# Substitutions in a Nanobody Against a Bacterial Receiver Domain

The target is a response regulator receiver domain-containing protein from Roseobacteraceae.

Target sequence: MANDLAGRTVLLVEDEFLVRLDLSWLLEEHGATVVSAGDLAEGLGHADGAWDVALLDVRLPDGDVFPLAEKLAERSVPLVFHSGHARLERLQRRFPGATILAKPSRNEVLVRTLASQAV

Starting nanobody, numbered straight along the chain: QVKLEESGGGLVQAGGSLRLSCAASERASSLYGAAWFRQAPGAEREFVAVINWSSGSTYYADSVKGRFTISRDNAKVTVYLQMNNLKREDTAVYFCAVRLRSEDYYFSEDLLYWGQGTQVTVSS

Folding the sequences together gives this model.
């Protein structure tokens, strides 16, 4: 598991500060460079960056993540939705190539999923 | 159950300095991170500073950058907040928080512990 994300750049969008911090530290421990955002507006400011994979919370304080996810998908950035929401069918319909992870996920599952999806 | 013992608060004149301490009852190897939050009367609790226990990496709220420094002592299992150039708006109850490392999960509410808080009052 160590360095599974070496050389990868991850866009992380997560509204809860402590969760965002924990995820950033976990991914960095595995070699990733992490750029994070706490809401949709901040995330949209990063939409044009060079991302190997995006880890996206679905519900954000300023709206659902879908506008950002659409921009990233247009640029062929792999998407991993990270959600505590039980009804994920709308996500799969709208973003059929995306991976969906339930909150909470085990550390090794989260890291392995991101590594497998990174371009 | 983690026990946190905060100290170092008090009354200080504007421009002065204080150092807060928070000793944790856990072994240092159990800690993932430590943080300081504060709450002024009638306000919501706000983030001040955080430190990654193993790497020492830090992050600060914009309002305290350049004036406050978070640090830790691994042997004493203690986190510190050095507060310099204090202003009236820094008056608040300051809370220590620690985050225990989860071997299996990146986040668990059961791994976040809060101190009882220490009062910092900055006078003119």
């Amino acid at each position: 598991m160590a360095n599974d994300l070496a050389g990868r750049t991850v866009l992380l969008v997560e509204d809860e500060f402590l969760v965002r911090l924990d995820l950033s530290w976990l991914l960095e421990e595995h070699g990733a460079t992490v750029v994070s955002a706490g809401d949709l507006a901040e995330g949209l400011g990063h939409a044009d960056g060079a991302w190997d994979v995006a880890l996206l919370d679905v519900r954000l304080p300023d709206g659902d993540v879908f506008p950002l996810a659409e921009k990233l998908a247009e640029r062929s950035v792999p998407l991993v939705f990270h959600s505590g929401h039980a009804r994920l069918e709308r996500l799969q319909r709208r973003f059929p190539g995306a991976t969906i992870l339930a909150k909470p996920s085990r550390n090794e599952v989260l890291v392995r999923t991101l590594a497998s999806q990174a371009v | 159950q983690v026990k946190l013992e905060e100290s170092g608060g008090g009354l200080v004149q504007a421009g002065g300095s204080l150092r807060l301490s928070c000793a944790a009852s856990e072994r240092a190897s159990s800690l993932y991170g430590a943080a300081w939050f504060r709450q002024a009367p009638g306000a919501e609790r706000e983030f001040v500073a955080v430190i990654n226990w193993s790497s020492g990496s830090t992050y600060y709220a914009d309002s305290v950058k350049g004036r406050f420094t978070i640090s830790r002592d691994n042997a004493k299992v203690t986190v510190y907040l050095q507060m310099n150039n204090l202003k009236r708006e820094d008056t608040a109850v300051y809370f220590c928080a620690v985050r225990l490392r989860s071997e299996d999960y990146y986040f668990s509410e059961d791994l976040l512990y809060w101190g009882q808080g220490t009062q910092v009052t900055v006078s003119s």

All structures and binding outcomes here are computed by a predictive model; none is measured.

1. What's the verdict on Y32L, Y59M, R99Y and L112A, made together in the starting nanobody, which serves as the first working design? Prediction: Unfavourable, with much weaker binding. In the working design, Tyr32 of CDR1 hydrogen-bonds to the backbone of the target's Asp22 and Leu26 and rests against Asp22 and Trp25. Tyr59 of CDR2 covers the target's Phe17, and Arg99 of CDR3 forms a salt bridge with Asp22. Leu112, also in CDR3, only grazes the target's Leu18. The mutant's pose is too uncertain to show what replaces these contacts. R99Y probably hurts by removing the positive charge that faces Asp22, but four changes share the blame. The working design stays as it is.

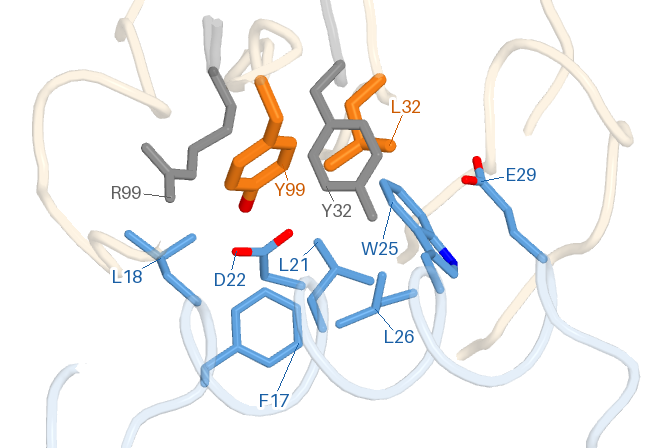
Close-up of Y32L and R99Y beside target residues including Asp22, Trp25 and Leu26, with the old side chains gray, the new ones orange and the target's residues blue. Throughout, dashed lines are the polar contacts of just the one model drawn; the text follows the consensus of the predictions, so the two can differ.

2. Is the pair R101M and D104W, both in CDR3, likely to be harmful to binding? Prediction: No, likely neutral. Arg101 loses its salt bridge with the target's Glu29, and Met101 finds no steady partner. Asp104 gives up a salt bridge with the target's Arg106 and a backbone hydrogen bond with Asn107, while Trp104 lies across the target's Pro104, Ser105 and Arg106. The binder's Glu103 now makes both a salt bridge with Arg106 and a backbone hydrogen bond with Asn107. The new contacts plausibly make up for the lost ones. With no gain, the working design is unchanged.

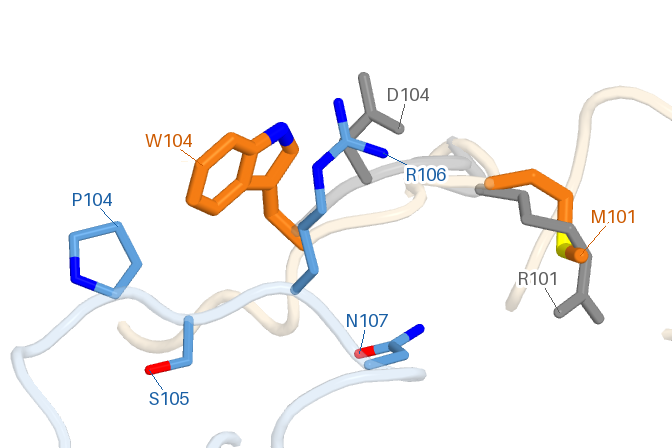
Close-up of R101M and D104W, the old binder laid onto the new pose, with the target's Pro104, Ser105, Arg106 and Asn107.

3. Is the Y32L, Y106L variant a stronger binder than the working design? Prediction: No, weaker. Tyr32 brings the contacts with Asp22, Trp25 and Leu26 already described. Tyr106, in CDR3, nestles among the target's Val19, Leu23, His82 and Leu110, hydrogen-bonds to His82, and adds a backbone hydrogen bond to Asn107. The model gives no dependable placement for either leucine. Leucine is greasy but has no aromatic ring, and that may be the loss that counts, though the pair cannot say at which position. The working design is kept.

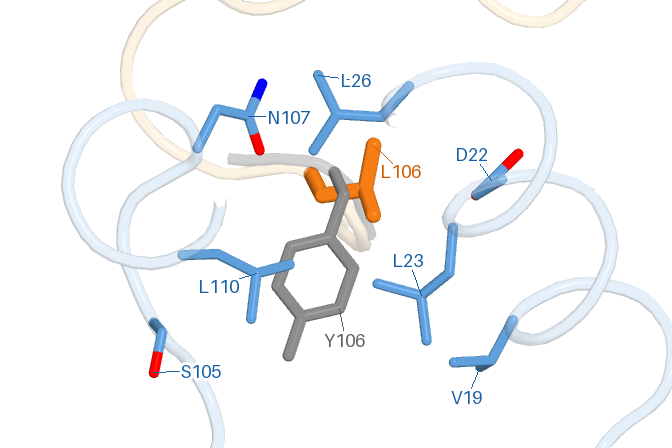
Close-up of Y106L with target residues including Val19, Leu23, Asn107 and Leu110.

4. Would you expect V50Y, Y59V, R101H and Y105L to loosen this binder's hold on the target? Prediction: Yes, it loosens. In the working design, Val50 of CDR2 touches the target's Leu21 and Trp25, and Tyr59 covers Phe17. In CDR3, Arg101 pairs with Glu29, and Tyr105 lies along Pro104, Ser105 and Arg106. The mutant's contacts cannot be read with confidence. Valine at 59 and leucine at 105 are smaller than tyrosine and probably cover less of the target, but no one substitution can be singled out. The mutant is set aside.

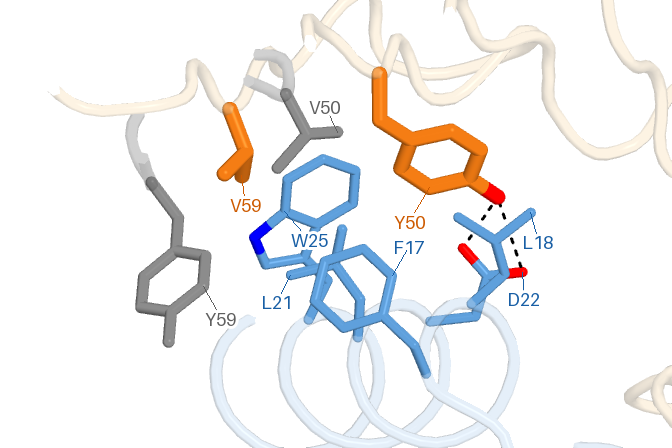
Close-up of V50Y and Y59V with the target's Phe17, Leu18, Leu21, Asp22 and Trp25.

5. What's the verdict on F107E, a single substitution in CDR3? Prediction: Unfavourable, with much weaker binding. Phe107 sits against the target's Val19, one greasy side chain on another. Glu107 has no reliably predicted position, so its new surroundings stay unknown. The likely reason is that a charged side chain is poorly suited to a greasy neighbour. Nothing else changes in this mutant, so the large predicted loss belongs to this substitution alone. The working design still carries Phe107.

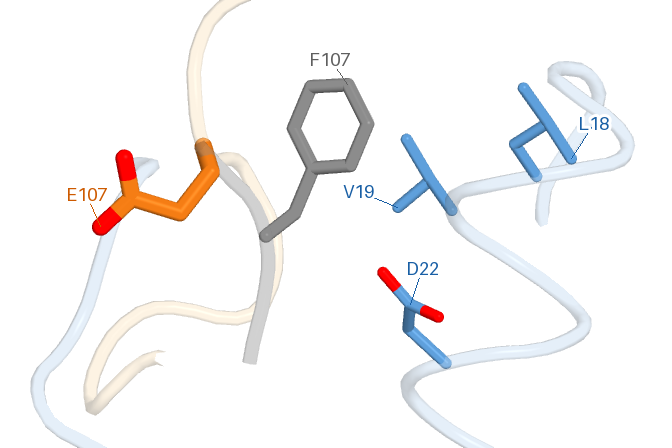
Close-up of F107E, the variant laid onto the earlier design's pose, with the target's Leu18, Val19 and Asp22.

6. Is the set Y32I, N52L, Y105T and Y106L likely to be harmful to binding? Prediction: Yes, likely very harmful. Three tyrosines go at once: Tyr32 from beside Asp22 and Trp25, Tyr105 from along Pro104 to Arg106, and Tyr106 from its pocket around Val19 and Leu23. Asn52 of CDR2, which rests on the target's Trp25, also goes. The model settles on no trustworthy pose for the replacements. Losing three aromatic rings together is a reasonable explanation, but the set does not divide the damage among them. The working design stands.

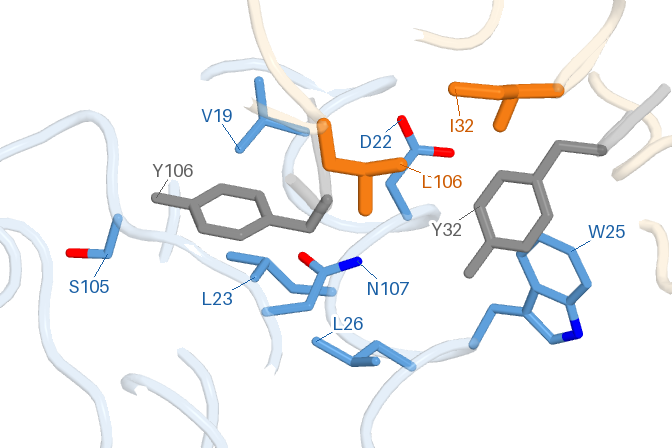
Close-up of Y32I and Y106L with target residues including Val19, Asp22, Leu23 and Trp25.

7. Is the Y32W variant a stronger binder than the working design? Prediction: Yes, stronger. Tyr32 hydrogen-bonds to the backbone of the target's Asp22 and Leu26 and leans on Asp22 and Trp25. Trp32 keeps a hydrogen bond to Asp22 and spreads over Trp25, Leu26 and Glu29. Tryptophan's larger aromatic surface probably accounts for the gain, and as the only change it earns the credit. This mutant becomes the working design, so Trp32 is carried forward.

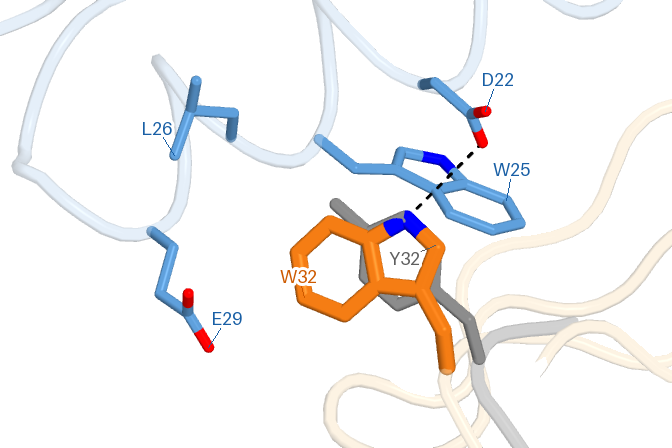
Close-up of Y32W with the target's Asp22, Trp25, Leu26 and Glu29.

8. Would you expect R99K and F107L, both in CDR3, to loosen this binder's hold on the target? Prediction: No, it tightens it. Lys99 keeps the salt bridge that Arg99 makes with the target's Asp22, as its positive charge allows. Phe107 touches Leu18 and Val19; Leu107 touches Leu18 and Asp22 and gains a backbone hydrogen bond to Asp22. Elsewhere, the binder's Phe37 and Phe47 now reach Leu18, and Tyr59 reaches Trp25. The added contacts may explain the improvement, but the two substitutions are not separated. Both enter the working design.

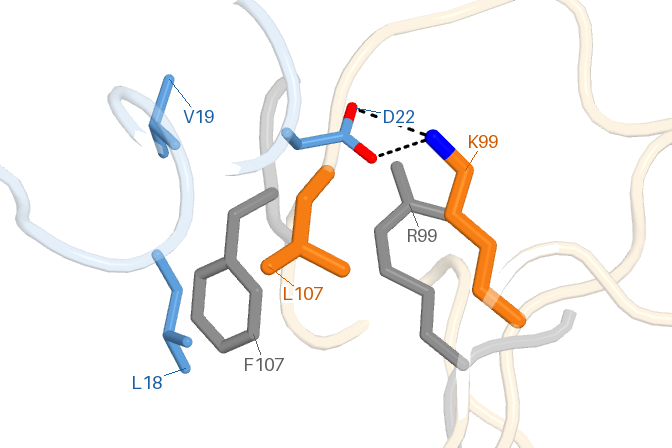
Close-up of R99K and F107L with the target's Leu18, Val19 and Asp22.

9. What's the verdict on G33S, I51F, Y105F and L107R? Prediction: Unfavourable, with weaker binding. Position 33 in CDR1 and position 51 in CDR2 graze the target's Trp25 both before and after. In CDR3, Phe105 loses the steady contacts that Tyr105 makes with Pro104, Ser105 and Arg106. Arg107 abandons Leu18 and Asp22, including the backbone hydrogen bond to Asp22, and merely brushes Asn107. A charged side chain probably fits badly where leucine meets Leu18, though Y105F may contribute too. The working design keeps Leu107 and Tyr105.

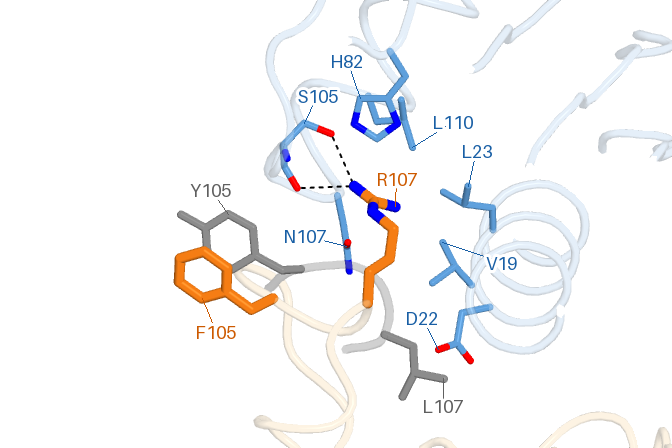
Close-up of Y105F and L107R with target residues including Val19, Asp22, Ser105 and Asn107.

10. Is the set S55T, E103S, S108T and L111G likely to be harmful to binding? Prediction: No, likely beneficial. Position 55 in CDR2 and position 111 in CDR3 have no steady target contact before or after. Also in CDR3, Ser103 grazes Asn107 as Glu103 did, and Thr108 just reaches Val19. Changes appear elsewhere: Tyr106 adds contacts with the target's Asp22 and Lys103, and Leu107 adds Trp25, while Asp104 loses its salt bridge with Arg106 and its backbone bond with Asn107. These mixed contacts do not clearly explain the gain, and no substitution can claim it. All four join the working design.

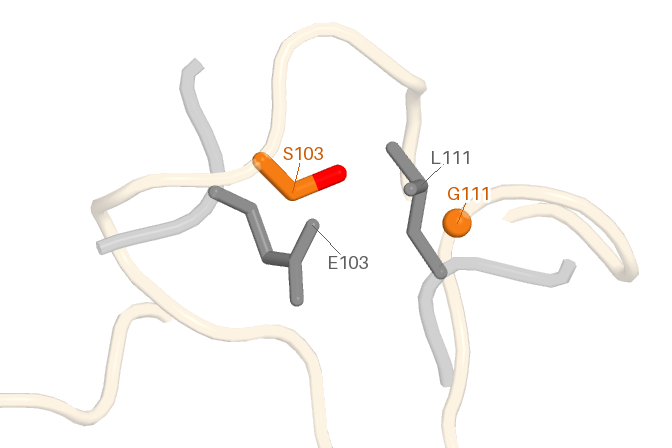
Close-up of E103S and L111G, with no target residue close enough to be drawn.

11. Is the D104R, Y106L variant a stronger binder than the working design? Prediction: No, weaker. Asp104 now lies against the target's Arg106 but near the like-charged Glu108. Arg104 reverses the problem, sitting near the like-charged Arg106, though it regains a backbone hydrogen bond with Asn107. Leu106 keeps only Val19 and Leu23 from Tyr106's wider set, which also takes in Asp22, His82, Lys103 and Pro104. The smaller, non-aromatic side chain is a likely cause, with the arginine perhaps adding to it. The working design remains.

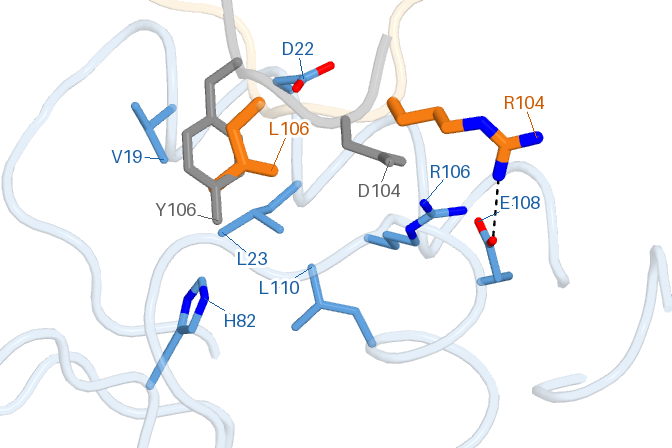
Close-up of D104R and Y106L with target residues including Val19, Leu23, Arg106 and Glu108.

12. Would you expect Y106E to loosen this binder's hold on the target? Prediction: Yes, it loosens. Tyr106 in CDR3 touches the target's Val19, Asp22, Leu23, His82, Lys103 and Pro104 and hydrogen-bonds to His82. Glu106 keeps only a glancing contact with Asp22. A negative charge is probably unwelcome beside that acidic residue, and it cannot replace an aromatic ring against Val19 and Leu23. This is a lone substitution, so the predicted loss is its own. Tyr106 stays in the working design.

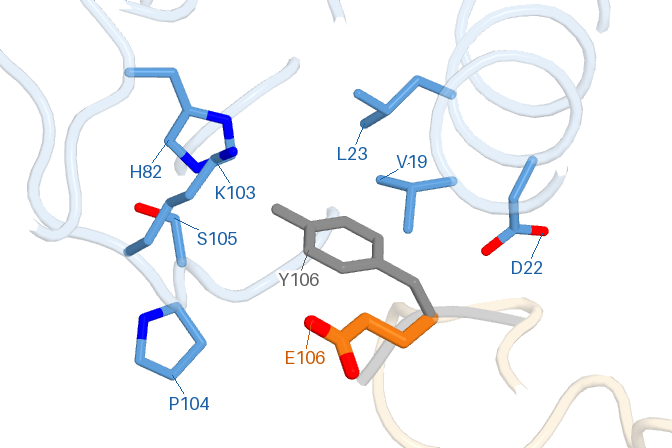
Close-up of Y106E with target residues including Val19, Asp22, Leu23 and His82.

13. What's the verdict on Y59W with Y106N? Prediction: Unfavourable, with weaker binding. In CDR2, Trp59 holds the same three target residues as Tyr59: Phe17, Leu21 and Trp25. In CDR3, Asn106 keeps only Val19 from Tyr106's broad set, and its hydrogen bond to His82 goes. Asp104 regains its salt bridge with Arg106, yet the mutant still falls behind. The small, polar asparagine is the likelier culprit, since position 59 keeps its contacts, but the pair does not prove it. Neither substitution is adopted.

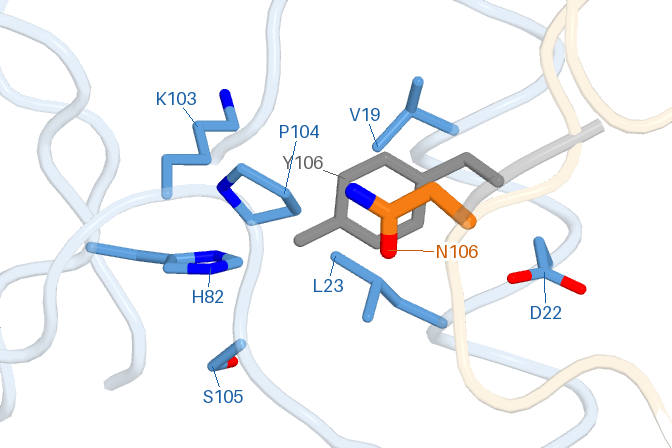
Close-up of Y106N with target residues including Val19, Leu23, His82 and Lys103.

14. Is the set G33E, I51A, R101I and D104N likely to be harmful to binding? Prediction: Yes, likely very harmful. Glu33 reaches the target's Trp25 but sits close to Asp22, another negative charge. Ala51 still grazes Trp25. Ile101 loses Arg101's salt bridge with Glu29, while Asn104 stays on Arg106 and gains a backbone hydrogen bond with Asn107. Meanwhile, Trp32 loses its contacts with Trp25 and Leu26. Repulsion between Glu33 and Asp22 is a plausible cause, though not an isolated one. The working design is untouched.

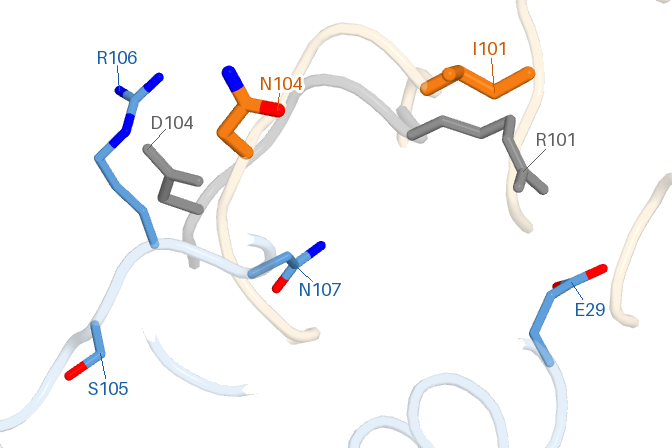
Close-up of R101I and D104N with the target's Glu29, Ser105, Arg106 and Asn107.

15. Is the W32K, V50T, N52W, Y59W variant a stronger binder than the working design? Prediction: No, far weaker. Trp32 hydrogen-bonds to the target's Asp22 and covers Trp25, Leu26 and Glu29. In CDR2, Val50 brushes Leu18, Leu21 and Trp25, Asn52 rests on Trp25, and Tyr59 covers Phe17, Leu21 and Trp25. The mutant's placement is too doubtful to trace new contacts. Lysine at 32 offers a positive charge near acidic residues but no aromatic surface, which may be the costlier loss. Four changes together leave that open, and the working design holds.

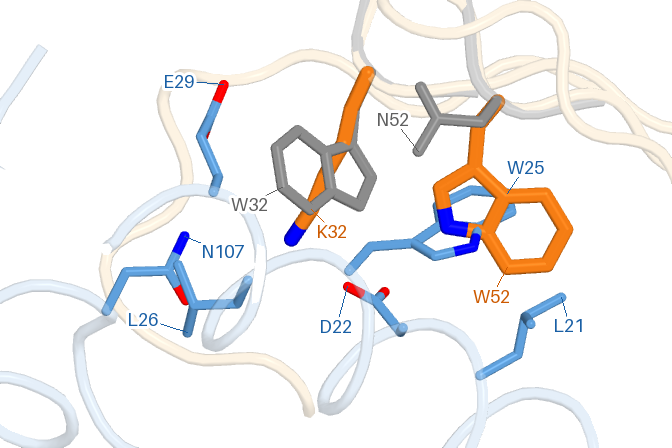
Close-up of W32K and N52W, the variant laid onto the earlier design's pose, with target residues including Asp22, Trp25 and Glu29.

16. Would you expect Y106F to loosen this binder's hold on the target? Prediction: No, the hold is essentially unchanged. Phe106 still lies against the target's Val19, Asp22, Leu23, Lys103 and Pro104. It loses the contact with His82 and the hydrogen bond to it. The aromatic ring therefore seems to matter more here than that hydrogen bond, an inference that also fits the weaker glutamate, asparagine and leucine mutants. As there is no gain, the working design keeps Tyr106.

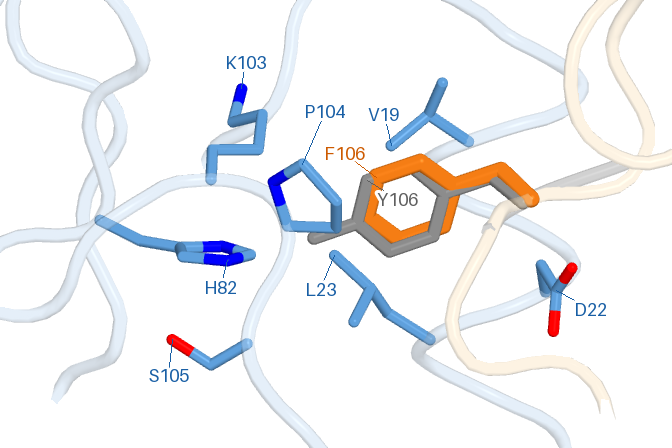
Close-up of Y106F with target residues including Val19, Leu23, His82 and Lys103.

17. What's the verdict on W32H with Y59E? Prediction: Unfavourable, with much weaker binding. His32 trades Trp32's hydrogen bond to Asp22 for one to Glu29 and gives up the broad contact with Trp25, Leu26 and Glu29. Glu59 still lies on Phe17 and Leu21 but loses Trp25. Val50 picks up Trp25, and Asp104 regains its backbone bond with Asn107, without rescuing the mutant. Histidine's smaller, more polar ring probably covers the surface less well, though Y59E shares the blame. The working design is not replaced.

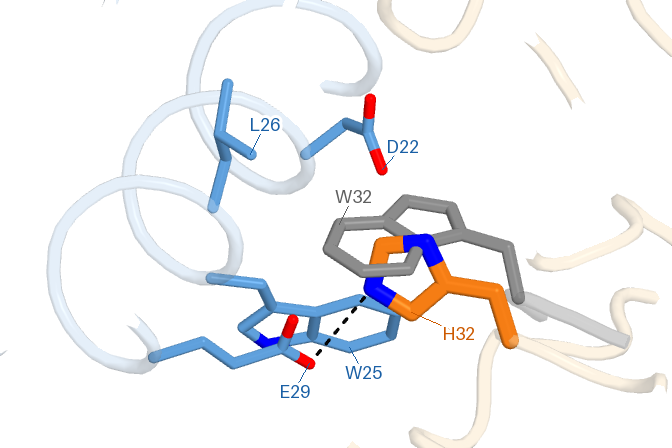
Close-up of W32H with the target's Asp22, Trp25, Leu26 and Glu29.

The best design overall is the mutant from question 10, which combines Y32W, R99K, F107L, S55T, E103S, S108T and L111G. It is predicted to bind far better than the starting nanobody.

Final design: QVKLEESGGGLVQAGGSLRLSCAASERASSLWGAAWFRQAPGAEREFVAVINWSTGSTYYADSVKGRFTISRDNAKVTVYLQMNNLKREDTAVYFCAVKLRSSDYYLTEDGLYWGQGTQVTVSS

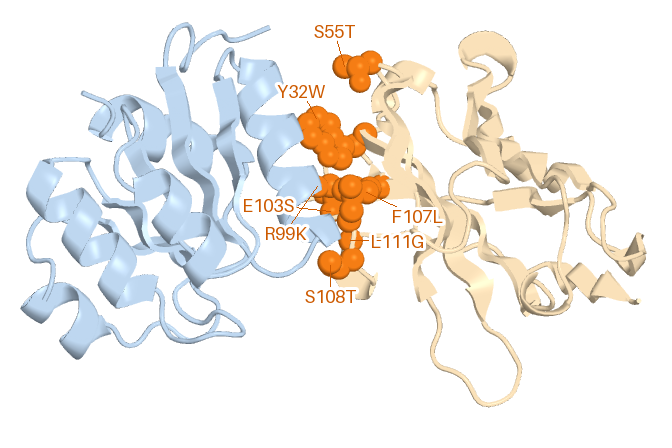
The whole final complex, with the target pale blue, the binder pale orange and the side chains that differ from the start shown as orange spheres.

What does this target want from a binder? The predictions favor a broad aromatic side chain at binder position 32, where tryptophan covers the target's Trp25, Leu26 and Glu29 and bonds to Asp22. Leucine, isoleucine, lysine and histidine all appear there in losing mutants, though always with other changes. At 106 they favor an aromatic ring against Val19 and Leu23. Tyrosine and phenylalanine are about equal, and glutamate alone is worse.

Position 107 suits a greasy side chain near Leu18 and Val19. Glutamate alone is very costly there, and arginine appears in a losing group. Position 99 seems to want a positive charge facing Asp22, which lysine and arginine both supply. Tyr59 and Tyr105 look worth keeping, but their replacements were never tested alone.

The charged contacts at 101 and 104 are less decisive. Losing both original salt bridges leaves predicted binding level in one mutant, and the final design does without the one at 104. What to avoid, on these predictions, is an acidic side chain near Asp22 or against the greasy patch, and the loss of aromatic surface at 32 or 106.